# Fitting an antibody Fv to ribosomal protein uS17

An arginine sits on a strand in the middle of this site, offering a long side chain to lean on and a partner for hydrogen bonds. It belongs to the target, small ribosomal subunit protein uS17 from Candidatus Levybacteria, whose sequence here may be a single domain.

Target: MDRREFWKMKKIFEGTVTSVKMQKTVVIEIVRKSPHPLYGKLLRRSKKVKADTGDLQLNVGDKVKILETRPISKEKHFRVIEVIK

Starting Fv: VH: EVQLQESGPSLVKPSQTLSLTCSVTGDSVTSGYWSWIRKFPGNKLEYMGYIHNERNILYHPSLKSRISITRDTSKNQYYLQLNSVTTEDTATYYCASDSKGVWGAGTTVTVSS VL: DIVLTQSPATLSVTPGDSVSLSCRASQSVDELLHWYQQKSHESPRLLIKYADNLESGIPSRFSGSGSGTDFTLSINSVETEDFGMYFCQQNWRNPYTFGGGTKLEIK

Numbering runs sequentially along each chain, rather than by an antibody scheme. The arginine is target Arg79, and VL meets both it and a hydrophobic patch of target Ile12, Leu67 and Ile81. VH covers target Asp55, Leu56, Glu82 and Val83.

All structures and all effects of sequence changes here are computed, not measured. Each trial alters the incumbent, the best design so far, and is compared with it.

## The rim of the site

Does VL D30S+N91S affect binding in trial 1? Prediction: it seems to, and binding improves.

In CDR1, VL Asp30 packs against target Thr69 and hydrogen-bonds to the backbone of target Arg70. Serine only grazes Thr69, and VL Glu31 takes up that packing, leaving its salt bridge with target Lys11. In CDR3, VL residue 91 keeps its backbone hydrogen bond to target Arg79, while VL Tyr96 loses one to target Asp55. These contacts do not explain the gain, and neither change can be credited alone. Both enter the incumbent.

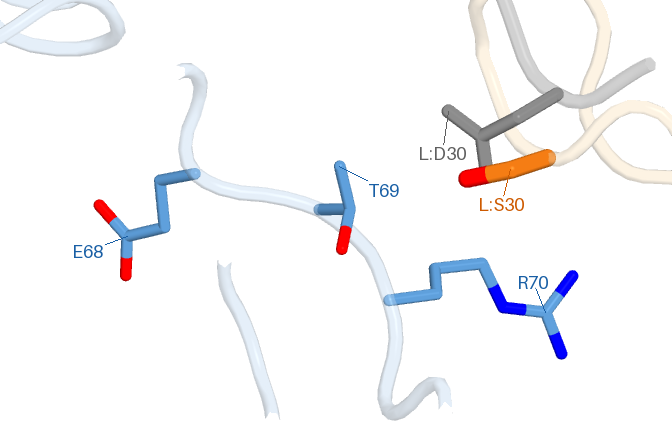
VL D30S beside target Glu68, Thr69 and Arg70, with the old side chain gray, the new one orange and target residues blue. Here and below, any dashes link polar atoms that lie close in one sampled model; the text counts only contacts that most of the models share.

Does VL S30I+Y50P weaken binding in trial 2? Prediction: yes, by a large margin.

VL Ser30 has little contact to lose, but VL Tyr50, in CDR2, lies across target Ile12, Leu67 and Ile81. The variant cannot be placed reliably, so its contacts are unknown. Proline removes the ring and restricts the backbone, making it the likelier cause, though isoleucine may contribute. The incumbent stays.

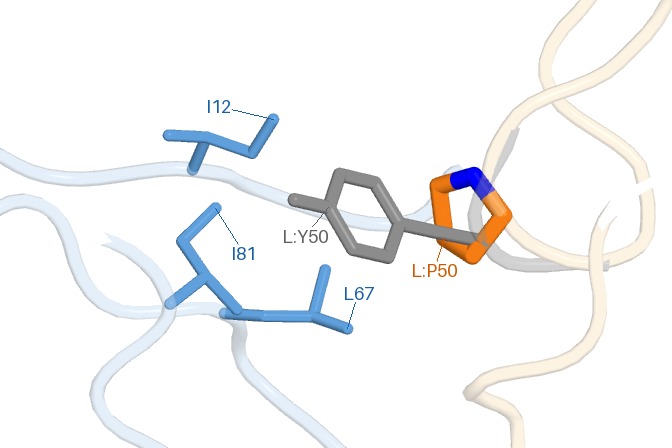
VL Y50P with target Ile12, Leu67 and Ile81.

Which direction does binding move with VH N53H+R55L in trial 3? Prediction: downward.

Both positions lie in CDR2. VH residue 53 makes no lasting target contact as asparagine or histidine. VH Arg55 brushes target Gln57 and Asn59, and leucine brushes only Gln57. Such faint contacts explain little, although a greasy side chain may suit this polar edge poorly. Neither change is kept.

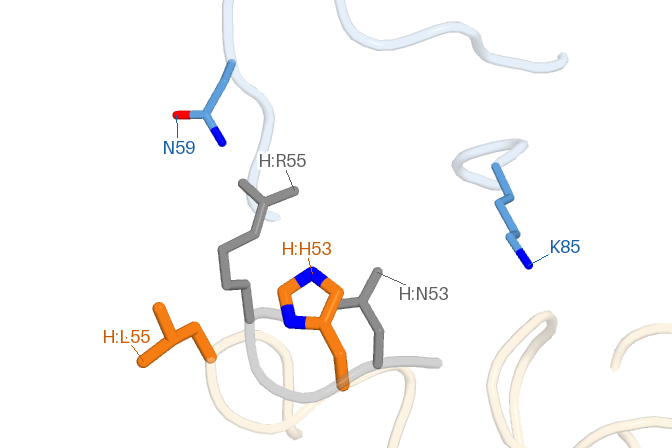
VH N53H+R55L with target Asn59 and Lys85.

Does VL D52E+N53K favour or disfavour binding in trial 4? Prediction: it does neither.

In CDR2, glutamate preserves the salt bridge from VL Asp52 to target Lys11, so either acid appears to serve. Lysine packs against target Ile12, which VL Asn53 only skims, but the extra contact brings no evident benefit. The incumbent stands.

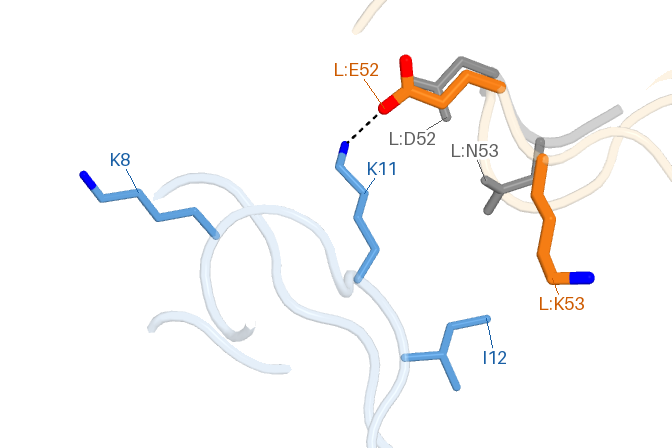
VL D52E+N53K with target Lys8, Lys11 and Ile12.

## The hydrophobic patch under VL

Does VL L32V affect binding in trial 5? Prediction: it seems to, and binding weakens.

VL Leu32, in CDR1, rests against target Arg79. Valine, one carbon shorter, loses that contact and only grazes target Leu67. Because this change comes alone, it suggests that the position needs reach as well as hydrophobicity. Leucine stays.

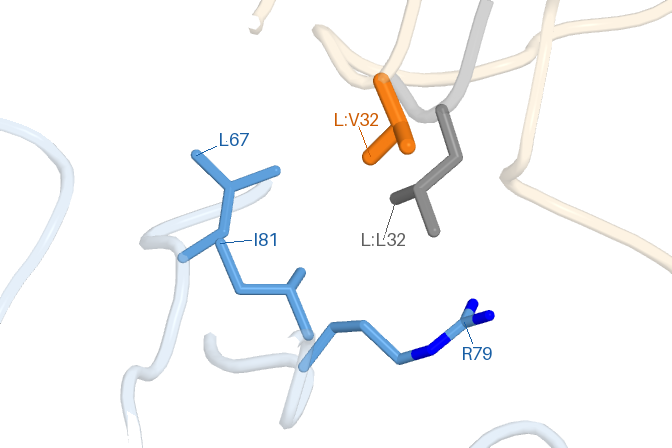
VL L32V with target Leu67, Arg79 and Ile81.

Does VL E31V+N53E weaken binding in trial 6? Prediction: yes, it does.

VL Glu31 packs on target Thr69, whereas valine sits against target Lys11 and Ile12. Glutamate at VL 53 loses the light touch on Ile12, and the whole pose shifts. VL Leu32 trades target Arg79 for Ile81, VL Tyr50 leaves target Leu67 and hydrogen-bonds to Glu82, and VL Trp92 moves onto Leu67. VH Tyr33 comes off target Leu56. The new arrangement apparently fails to repay what it displaces, and the pair is dropped.

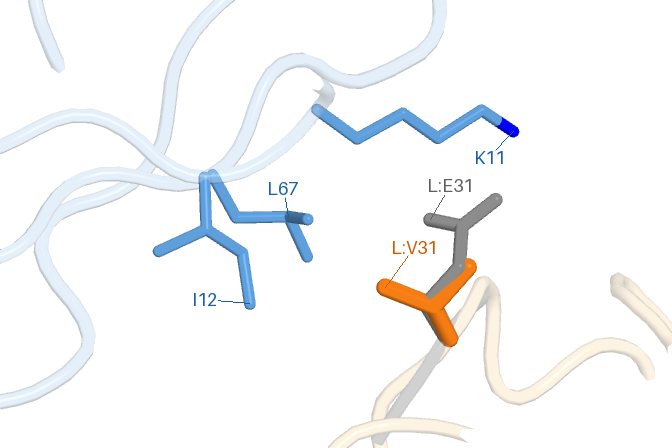
VL E31V with target Lys11, Ile12 and Leu67, the old binder laid onto the new pose.

Which direction does binding move with VL Y50F+Y96L in trial 7? Prediction: downward.

Phenylalanine covers the same target Ile12, Leu67 and Ile81 as VL Tyr50. Leucine at VL 96, in CDR3, gives up a faint contact with target Asp55. Across the interface, VH Tyr33 again loses target Leu56, which may matter more than either local difference. The cost cannot be assigned to one change, and the incumbent remains.

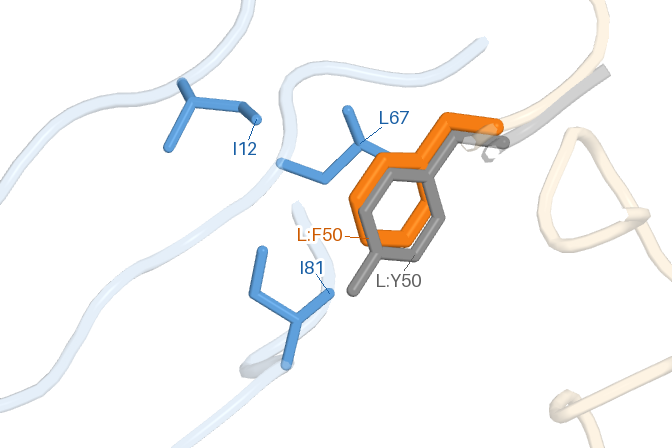
VL Y50F with target Ile12, Leu67 and Ile81.

## VH CDR1 and VL CDR3

Does VH T30S favour or disfavour binding in trial 8? Prediction: it does neither.

This CDR1 position has no steady contact with the target as either threonine or serine, so the missing methyl group probably goes unnoticed. Threonine is retained.

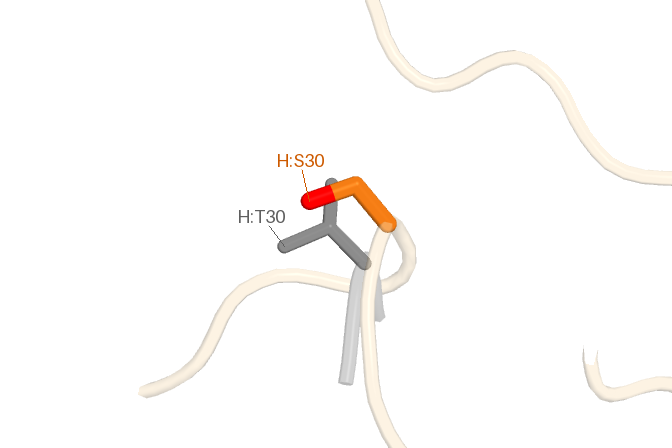
VH T30S, with no target residue close enough to be drawn.

Does VL S91I+Y96L affect binding in trial 9? Prediction: it seems to, and binding improves.

VL Ile91 keeps the hydrogen bond to target Arg79, as asparagine and serine do, since it comes from the binder's backbone. VL Leu96 again lets go of target Asp55, and VL Trp92 stops packing on Arg79. No new contact accounts for the gain, though the two hydrophobic side chains might settle CDR3 internally. Y96L appears in both trial 7 and this one, so its partner seems to matter. Both changes join the incumbent.

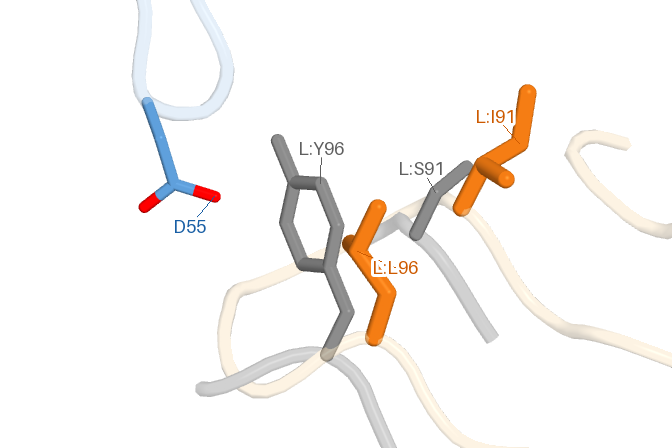
VL S91I+Y96L with target Asp55.

Does VH L58K+VL R93Y weaken binding in trial 10? Prediction: yes, severely.

VH Leu58, in CDR2, packs against target Asp55, which lysine hardly reaches despite its opposite charge. VL Arg93, in CDR3, forms a salt bridge with target Asp52 while lying near the like charges of target Lys24 and Arg79. Tyrosine instead hydrogen-bonds to Lys24 and packs on Asp55.

VH His52 gains packing on target Val83 and VL Trp92 regains it on Arg79, but VL Ile91 loses its backbone bond to Arg79. Relieving the repulsion plausibly counts for less than the lost bridge, bond and leucine contact. The pair is discarded.

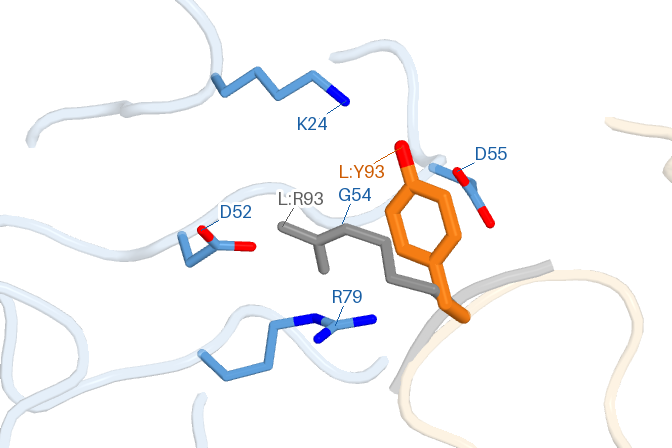
VL R93Y with target Lys24, Asp52, Gly54, Asp55 and Arg79.

## Around the VH side of the site

Which direction does binding move with VH Y33F in trial 11? Prediction: upward.

VH Tyr33, in CDR1, packs on target Leu56 and Glu82 and hydrogen-bonds to the backbone of target Val83. Phenylalanine gives up that bond, keeps the packing and adds target Ile81. VH His52 now packs on Val83 and bonds to its backbone, while VH Arg55 bonds to the backbone of target Gln57. Removing the hydroxyl seems to let the ring seat better while a neighbour takes over its polar role. Phe33 enters the incumbent.

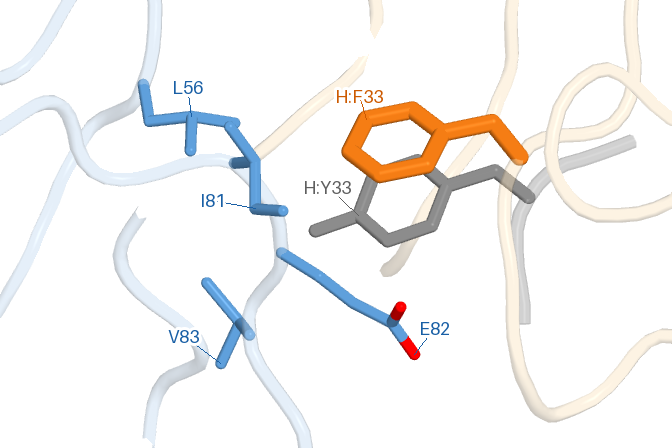
VH Y33F with target Leu56, Ile81, Glu82 and Val83.

Does VH F33Y+L58Q favour or disfavour binding in trial 12? Prediction: it disfavours binding.

Tyrosine recovers its bond to target Val83 but loses target Ile81, and glutamine scarcely touches target Asp55, where VH Leu58 packs. VH Arg55 and Asn56 lose their bonds to the backbone of target Gln57, and Arg55 also loses a salt bridge with target Asp62. VL Ser67 gains packing on target Arg70. Undoing trial 11 could explain the decline, leaving glutamine's share uncertain. The incumbent holds.

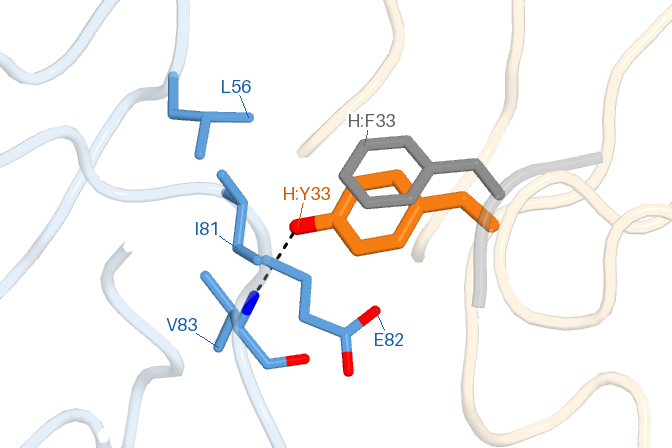
VH F33Y with target Leu56, Ile81, Glu82 and Val83.

Does VH G32T affect binding in trial 13? Prediction: it doesn't appear to.

VH Gly32, in CDR1, just grazes target Glu82. Threonine hydrogen-bonds to that glutamate, and VH His52 now does too. Such bonds may merely replace bonds to water, for little net gain. Glycine stays.

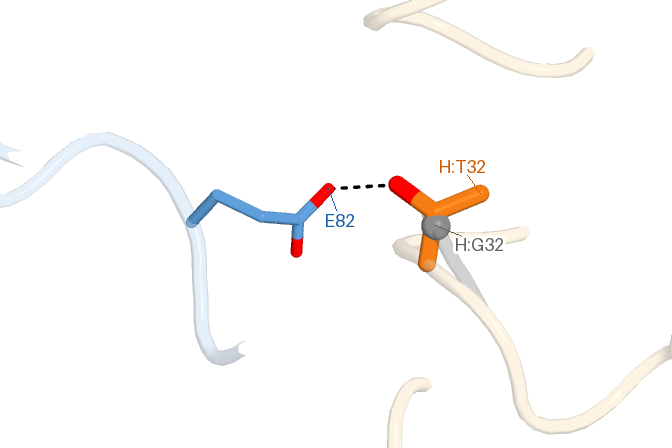
VH G32T with target Glu82.

Does VH Y50F+VL S56V weaken binding in trial 14? Prediction: no, binding looks unaffected.

Each position lies in its chain's CDR2. Either ring at VH 50 only brushes target Leu56, and neither serine nor valine at VL 56 makes lasting contact. Both seem peripheral, and the incumbent is unchanged.

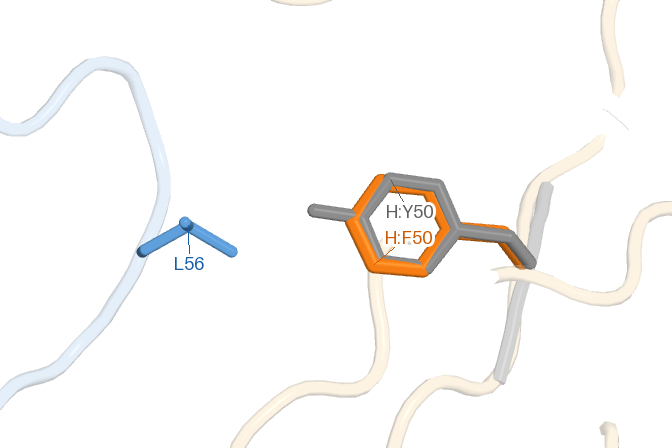
VH Y50F with target Leu56.

Which direction does binding move with VH G32R+VL Y50V in trial 15? Prediction: downward.

Arginine at VH 32 forms no salt bridge with target Glu82, touching it as lightly as glycine does. Valine at VL 50 keeps target Leu67 and picks up Lys10, but abandons Ile12 and Ile81. Poorer coverage of the patch is the likelier cause, although arginine is not tested alone. Neither change is adopted.

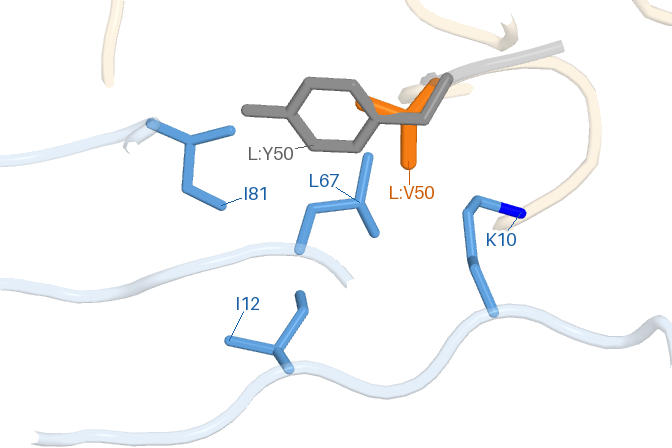
VL Y50V with target Lys10, Ile12, Leu67 and Ile81.

## What this target wants

The best design is the one from trial 11, carrying VH Y33F and VL D30S+N91I+Y96L. Its modelled interface is confident, and its predicted binding is far better than the start's.

Final Fv: VH: EVQLQESGPSLVKPSQTLSLTCSVTGDSVTSGFWSWIRKFPGNKLEYMGYIHNERNILYHPSLKSRISITRDTSKNQYYLQLNSVTTEDTATYYCASDSKGVWGAGTTVTVSS VL: DIVLTQSPATLSVTPGDSVSLSCRASQSVSELLHWYQQKSHESPRLLIKYADNLESGIPSRFSGSGSGTDFTLSINSVETEDFGMYFCQQIWRNPLTFGGGTKLEIK

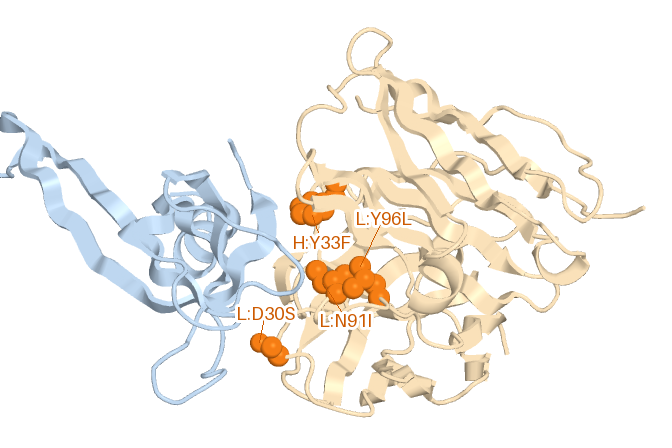
The whole final complex, target pale blue and binder pale orange, with side chains that differ from the start as orange spheres.

The predictions favour an aromatic ring on either side of target Ile81. At VH 33, phenylalanine outdoes tyrosine and also covers target Leu56 and Glu82. At VL 50, tyrosine spans target Ile12, Leu67 and Ile81, and every variant replacing it fares worse, though each carries a second change.

Around target Arg79, they favour the reach of VL Leu32 and backbone hydrogen bonds from VL Ile91 and Trp92, with isoleucine at 91 paired with leucine at 96. Less directly, they support keeping VL Glu31 on target Thr69, VH Leu58 on target Asp55 and VH His52 on target Val83. The preferred designs also hold salt bridges from an acid at VL 52 to target Lys11, from VL Arg93 to target Asp52 and from VH Arg55 to target Asp62.

The predictions argue against shortening the side chains that cover the hydrophobic patch and Arg79, against proline at VL 50, and against changes that shift the pose. Extra contacts at the rim, such as those from VH Thr32 or VL Lys53, bring no predicted gain.